Biochemist: The target is beta-microseminoprotein from Archosauria: MKTFLACLLVLSVSVTASNASCYVLPLNPVKRGDEIIGSYDMKGEPHEFNSQWKTEDCLECSCSKFGISCCTTYARPVNFDEEKCVSIFNNTACAYEVVEKADHSKTCEVHEWVG

The starting nanobody is: EVQLVESGGGLVQPGGSLRLSCAASGRISSVLAEAWYRQAPGKGRELVAGISIDGSTYYADSVKGRFTISRDNAKNTLYLQMNSLRPEDTAVYYCAAVVREDTDDDEYYGHPGLYWGQGTLVTVSS

Backbone model:
Amino acid sequence: MKTFLACLLVLSVSVTASNASCYVLPLNPVKRGDEIIGSYDMKGEPHEFNSQWKTEDCLECSCSKFGISCCTTYARPVNFDEEKCVSIFNNTACAYEVVEKADHSKTCEVHEWVG
Amino acid sequence: EVQLVESGGGLVQPGGSLRLSCAASGRISSVLAEAWYRQAPGKGRELVAGISIDGSTYYADSVKGRFTISRDNAKNTLYLQMNSLRPEDTAVYYCAAVVREDTDDDEYYGHPGLYWGQGTLVTVSS
Repeated sequence: MKTFLACLLVLSVSVTASNASCYVLPLNPVKRGDEIIGSYDMKGEPHEFNSQWKTEDCLECSCSKFGISCCTTYARPVNFDEEKCVSIFNNTACAYEVVEKADHSKTCEVHEWVG
Repeated sequence: EVQLVESGGGLVQPGGSLRLSCAASGRISSVLAEAWYRQAPGKGRELVAGISIDGSTYYADSVKGRFTISRDNAKNTLYLQMNSLRPEDTAVYYCAAVVREDTDDDEYYGHPGLYWGQGTLVTVSS
């Protein structure tokens, strides 16, 4: 609880700008000589401090001296014309797009997004 | 709610073997990553072994060749086979998993969460 509160205060600028859901992996030091330069993730892959990357699961992760923080990058559309429009998840963009059923090049108005 | 429960810890002599299990329960849509961590007295929690969704494995140098991580998808259970145990392997072992919960919502990219078990003690002592 206290650790999350402190991390929230440090990271609040980047996280409060979205409806992201986040978790933090413990720091698992990657060393260069005596210097800690980053952390291993759960798969054992090394990441240097201040790096950012996207996972194939549509998470955006970053590495800091507090460990590896991973957050969702997308929100889900609610409250749109479901008779005329369809919600489609774009795996490459890691985002929902709401488009006309008759012509997917035309976007639809979405009245509410939740994350 | 997703829960992880470890079992299989105990007292064992040097050179012995133990098999740890971590059973996952709850509404799980997908498992993104799983790992075993351990924490020895007075030390931080360290990654011991990991397994990704594609089956790729990782082992810390201190356990490589002695420990084997594996998963039984039908039982939703993660295993750590520990052979040739040494006194320095004495620790509380934790399973950890990043999972997406199964929600009533449509297709689902439910929020991923990191879950920890409560830990199981392994003591290697003559």

Structural biologist: All the structures and binding changes here are computed predictions, not laboratory measurements.

Biochemist: Numbering each chain sequentially, the first mutant is E107N, in the binder's CDR3. The glutamate only grazes target Y96. What happens?

Structural biologist: Predicted binding is stronger, and this becomes the template, the design that replacements build on. The asparagine brushes target V86 and S87, while binder Y109 settles against target Y96. Such light contacts at 107 don't clearly explain the gain.

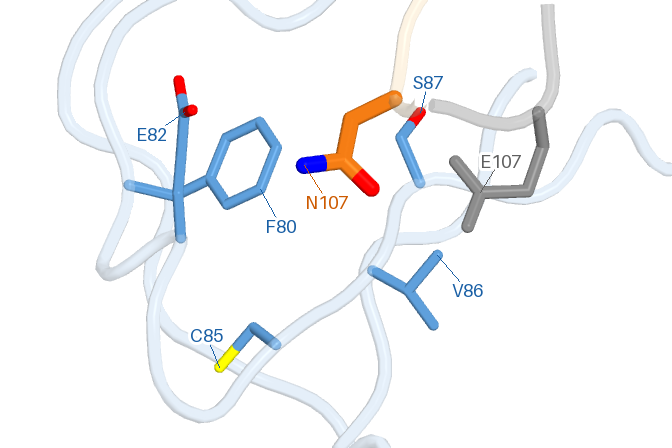
E107N near target E82, V86 and S87, with the old side chain gray, the new one orange and target residues blue. These views use one predicted model apiece and draw its polar contacts as dashes; the text counts only contacts that most of the models share.

Biochemist: What about I53S/Y109F? Binder I53, in CDR2, has no steady contact. Binder Y109 lies against target F89 and Y96, its backbone hydrogen-bonded to the latter.

Structural biologist: Predicted affinity rises, so both are kept. The serine also lacks a steady partner. The phenylalanine retains the tyrosine's contacts and adds target Y74, while binder N107 hydrogen-bonds to target E82. This aromatic patch may prefer a less polar side chain, though either replacement could be responsible.

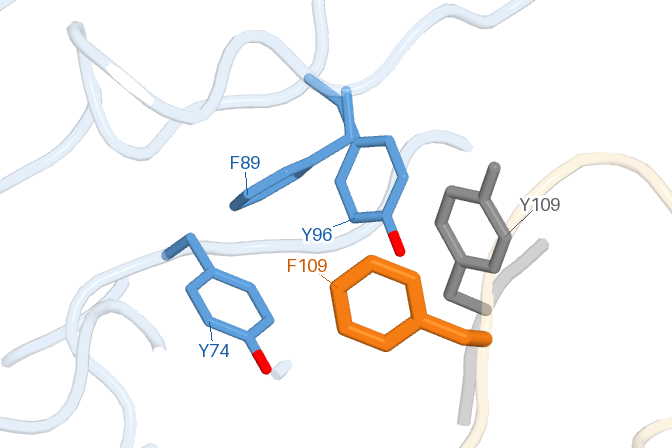
Y109F with target Y74, F89 and Y96.

Biochemist: And V98D? That CDR3 valine rests on target Y23 and M42.

Structural biologist: Predicted binding is far weaker. The aspartate loses both contacts and sits near target D57, probably trading hydrophobic packing for repulsion between negative charges. Valine stays.

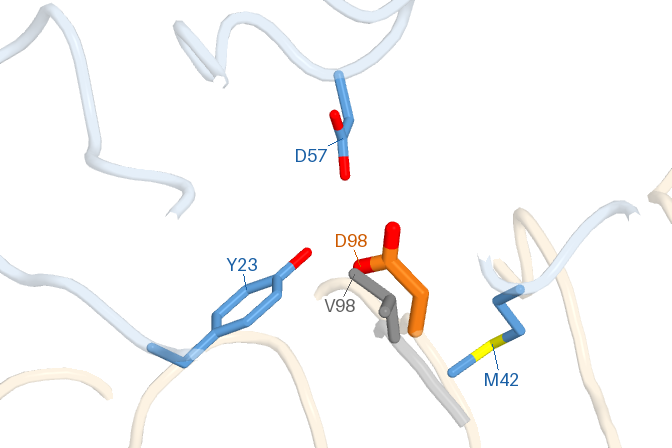
V98D with target Y23, M42 and D57.

Biochemist: Next is F109I/H111P/P112I, in CDR3. The phenylalanine occupies that aromatic patch, the histidine touches target S21 and hydrogen-bonds to target R76, and the proline meets target Y23, L59 and T72.

Structural biologist: Predicted affinity rises, and all three enter the template. Binder I109 still packs against target Y74 and F89 and keeps its backbone bond, while P111 just skims target S21. Binder I112 contacts target Y23 and L59 and gains a backbone hydrogen bond to target S21. Replacing proline frees a backbone NH, which may help, but the individual contributions can't be separated.

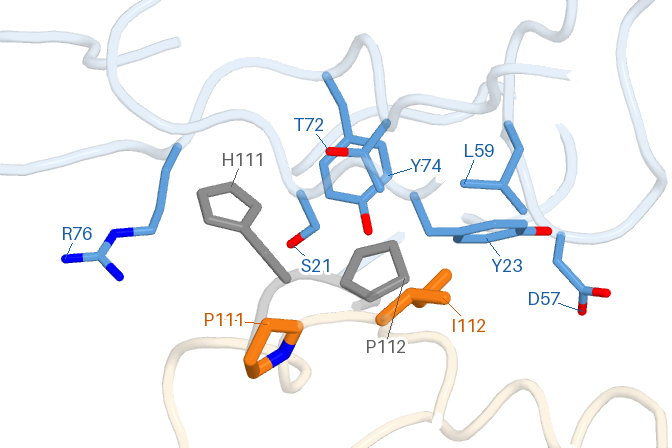
P112I and H111P with target S21, Y23, L59 and R76.

Biochemist: How does L32I/S52E/Y58L fare? Binder L32, in CDR1, touches target D57. In CDR2, the serine meets target K43 and the tyrosine covers target K43 and G44.

Structural biologist: Predicted affinity falls sharply. All three keep their partners, and the glutamate even adds a salt bridge to target K43. Binder L47 loses target M42, but the contacts hardly explain so large a drop.

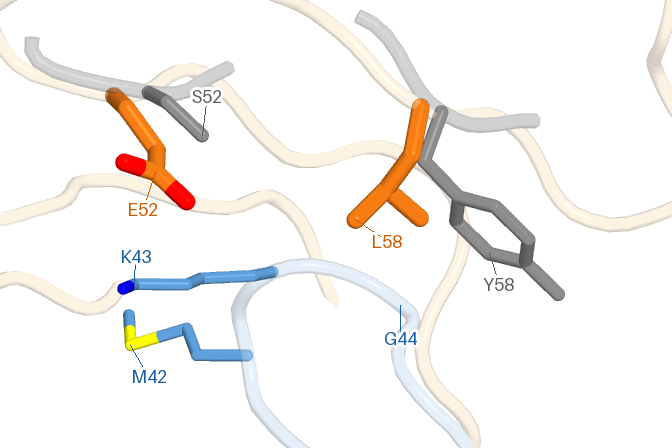
Y58L and S52E with target M42, K43 and G44.

Biochemist: Consider G50Y/N107P/L114W. The CDR2 glycine grazes target M42. The asparagine now touches target F80 and hydrogen-bonds with target S87, and the CDR3 leucine lies on target Y23 and L25.

Structural biologist: Predicted binding is much weaker, with no reliable placement of the binder from which to read contacts. The larger rings may crowd the interface, or proline may disrupt the backbone bonding to target S87.

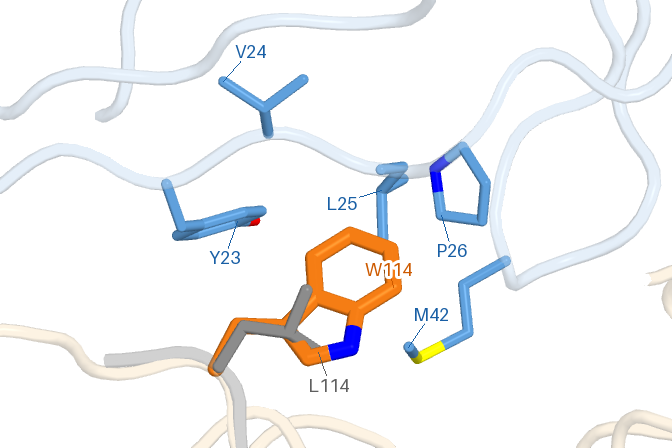
L114W overlaid on the template's pose, with target Y23, L25 and P26.

Biochemist: What of N107M/Y108E? Next to that asparagine, binder Y108 packs against target R76, P77 and Y96 and hydrogen-bonds to the backbone of that proline.

Structural biologist: Here predicted affinity falls. The methionine makes only glancing contacts, without the bonds to target S87. The glutamate forms a salt bridge with target R76 but gives up the tyrosine's other partners. The charge pair apparently doesn't repay those losses.

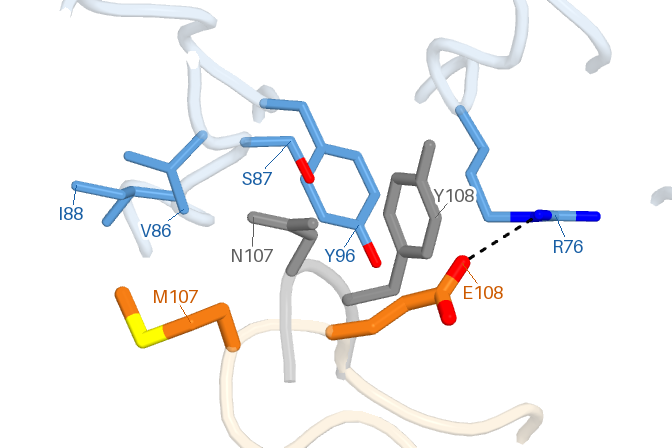
N107M and Y108E with target R76, S87 and Y96.

Biochemist: And L32Y/Y58N/Y108V? The old residues meet target D57, target K43 and G44, and the patch around target P77, respectively.

Structural biologist: That gives far weaker predicted binding. The first two positions keep their partners, but the valine touches only target F80, and binder D105 comes near the like-charged target E82. Losing the ring at 108 plausibly contributes, though the other replacements may too.

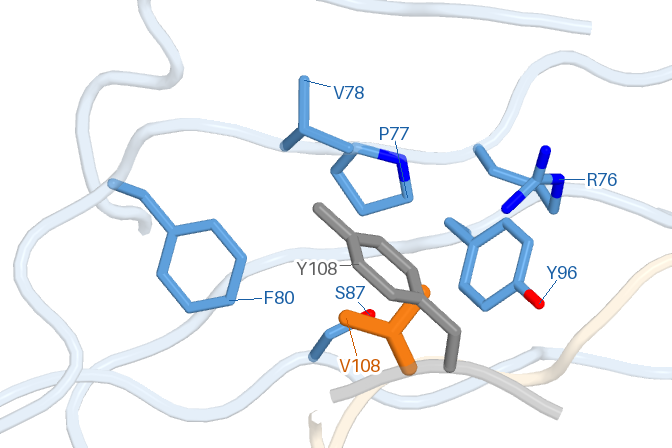
Y108V with target R76, P77, F80 and Y96.

Biochemist: How about D106P/N107G? The aspartate brushes target S87, and the asparagine engages target F80 and S87.

Structural biologist: Predicted affinity is essentially unchanged, so the template stands. The proline has no steady contact, the glycine keeps the backbone hydrogen bond to target S87, and binder D105 gains a salt bridge to target R76. The backbone at 107 may matter more than its side chain, unless the new bridge masks a loss.

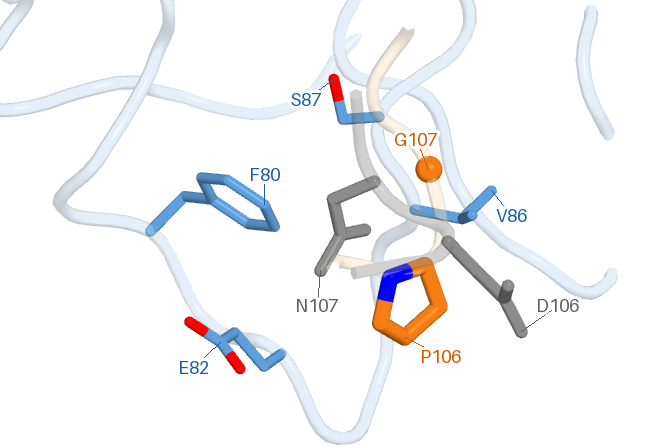
N107G and D106P with target F80, E82 and S87.

Biochemist: Take A35E/S52T/Y108I. The CDR1 alanine sits on target M42, the serine on target K43, and the tyrosine on target R76, P77 and Y96.

Structural biologist: Predicted affinity falls steeply, and the binding arrangement is too uncertain to interpret. A charged group pressed against methionine could be costly, as could removing the tyrosine.

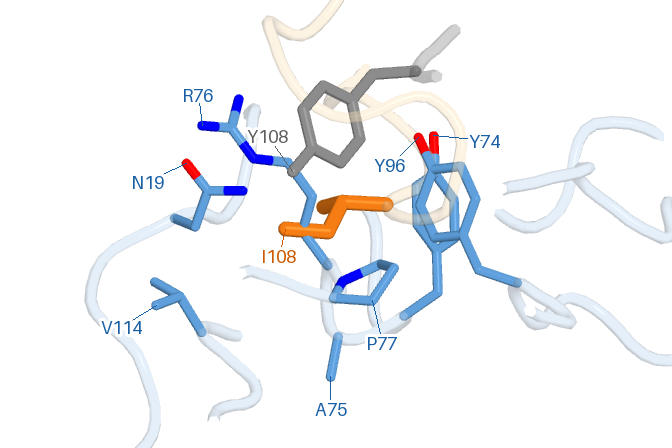
Y108I overlaid on the template's pose, with target R76, P77 and Y96.

Biochemist: What does E34M/I109P/I112V do? The CDR1 glutamate scarcely reaches target M42. Binder I109 contacts target Y74, F89 and Y96, and binder I112 contacts target S21, Y23 and L59.

Structural biologist: Predicted binding is weaker. The methionine finds no steady partner, while the valine preserves its position's contacts and adds target T72. The proline touches only target Y96, without the backbone bond, and binder N107 and Y108 also lose hydrogen bonding. Proline's missing NH may unsettle this stretch.

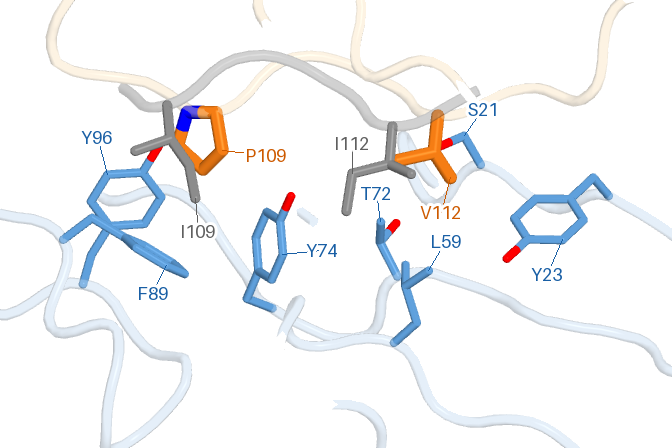
I112V and I109P with target Y23, L59, Y74, F89 and Y96.

Biochemist: And A33P/Y108L? This CDR1 alanine also rests on target M42, and the tyrosine bonds to target P77.

Structural biologist: There is a large fall in predicted affinity. The proline still meets target M42, but binder V98 no longer does. The leucine keeps target R76 and Y96 but loses P77. Either disturbance could be responsible.

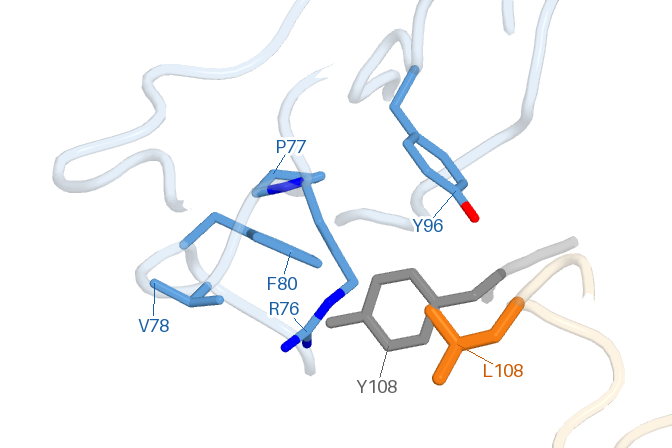
Y108L with target R76, P77 and Y96.

Biochemist: What about E34W/R100H? The glutamate grazes target M42, and the CDR3 arginine hydrogen-bonds to target Y74.

Structural biologist: This mutant has weaker predicted binding. The tryptophan makes no lasting contact, and the histidine only brushes target Y74, perhaps being too short to keep the bond.

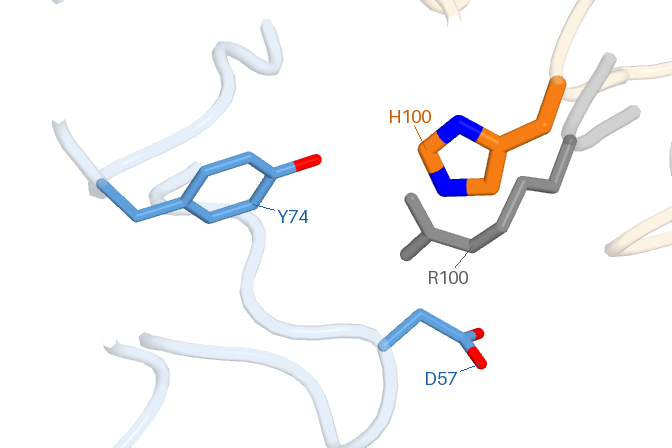
R100H with target D57 and Y74.

Biochemist: What does A33P do alone, replacing that alanine against target M42?

Structural biologist: Predicted binding is much weaker. The proline has no steady contact, and distant binder N107 loses its hold on target S87. Proline may distort CDR1 and shift how the binder sits. Since it suffices for a large drop, A33P/Y108L says little about the leucine.

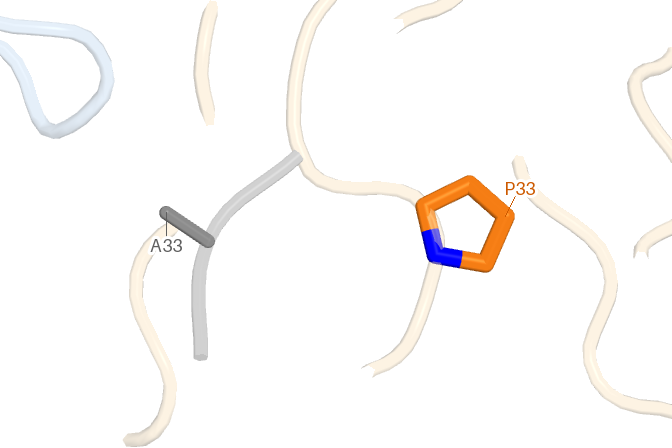
A33P, with the old binder overlaid on the new pose.

Biochemist: And L32W, where the leucine leans on target D57?

Structural biologist: Predicted affinity falls a long way, and no trustworthy pose emerges. Tryptophan may be too bulky here, though there are no contacts to confirm that.

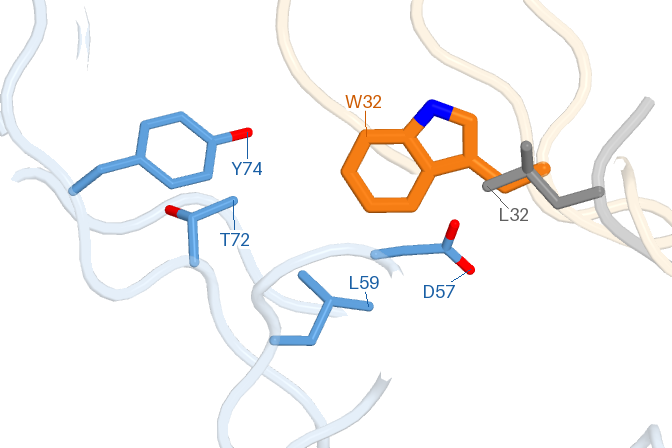
L32W with target D57, L59, T72 and Y74.

Biochemist: How does Y58T/Y108M/I112T compare? The first tyrosine covers target K43 and G44, the second covers target R76, P77 and Y96, and the isoleucine meets target S21, Y23 and L59.

Structural biologist: Predicted binding is weaker. Binder T58 keeps both partners, but M108 retains only target Y96, and binder T112 loses target Y23. Reduced packing along CDR3 is a plausible cause.

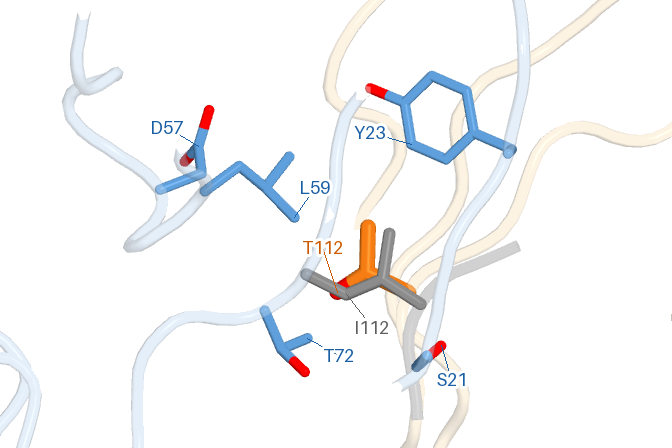
I112T with target S21, Y23 and L59.

Biochemist: What happens with G50V/N107L? The glycine lies just within reach of target M42, and the asparagine holds target F80 and S87.

Structural biologist: Predicted affinity falls sharply. The valine packs against target M42 while binder L47 loses that contact, which suggests crowding. The leucine touches target F80 and E82 but lacks the bonds to target S87, which may also cost.

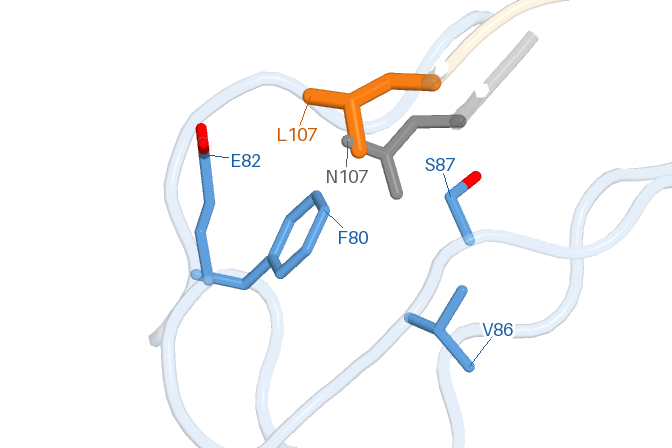
N107L with target F80, E82 and S87.

Biochemist: And Y108L/I109P? The tyrosine lies on target R76, P77 and Y96. The isoleucine lies on target Y74 and F89, with its backbone bonded to target Y96.

Structural biologist: The result is weaker predicted binding. The leucine moves to target V78, F80 and E82. The proline meets target P77 and Y96 and makes a backbone bond to target R76, while binder N107 lets go of target S87. The loop seems to slip into a less favorable position.

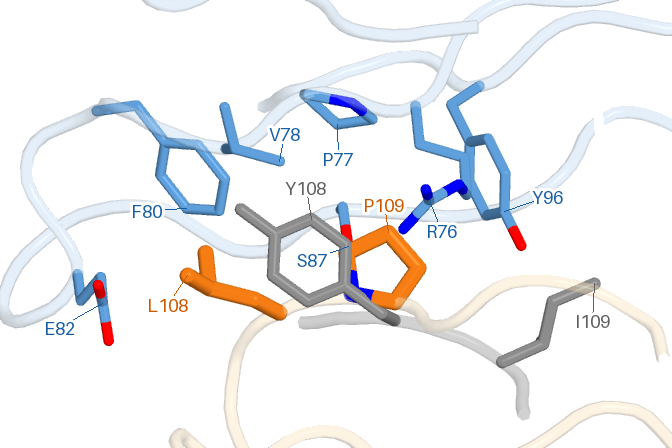
Y108L and I109P with target R76, P77, F80 and Y96.

Biochemist: Which design comes out best overall?

Structural biologist: The template carrying I53S/E107N/Y109I/H111P/P112I, whose predicted binding is far stronger than the starting nanobody's: EVQLVESGGGLVQPGGSLRLSCAASGRISSVLAEAWYRQAPGKGRELVAGISSDGSTYYADSVKGRFTISRDNAKNTLYLQMNSLRPEDTAVYYCAAVVREDTDDDNYIGPIGLYWGQGTLVTVSS

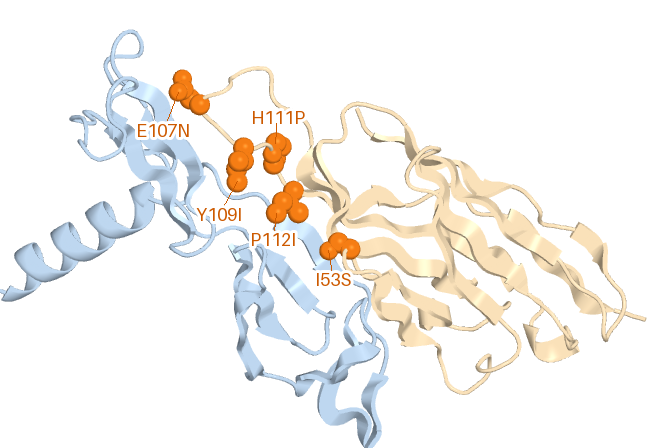
The whole final complex, with the target pale blue, the binder pale orange and side chains that differ from the start as orange spheres.

Biochemist: So what does this target want from a binder?

Structural biologist: The predictions favor a CDR3 that combines hydrophobic packing with backbone hydrogen bonds. Binder V98, I112 and L114 supply aliphatic side chains around target Y23, and binder I109 does so at target Y74 and F89. The backbones of binder 107, 109 and 112 bond to target S87, Y96 and S21, respectively. Asparagine suits 107, where glycine also appears tolerable. Tyrosine at 108 and arginine at 100 seem worth keeping for their hydrogen bonds, although neither is replaced alone.

Around target M42, the predictions favor small residues at binder 33, 35 and 50, alongside framework L47. Binder L32 covers target D57, binder S52 and Y58 cover target K43, and the framework aromatics Y37 and W116 meet target P26.

The clearest things to avoid are aspartate at 98, proline at 33 and tryptophan at 32. Proline at 109 and larger residues at 50 also look unfavorable, though only in combined mutants. An added salt bridge to target K43 or R76 is no guarantee of stronger predicted binding.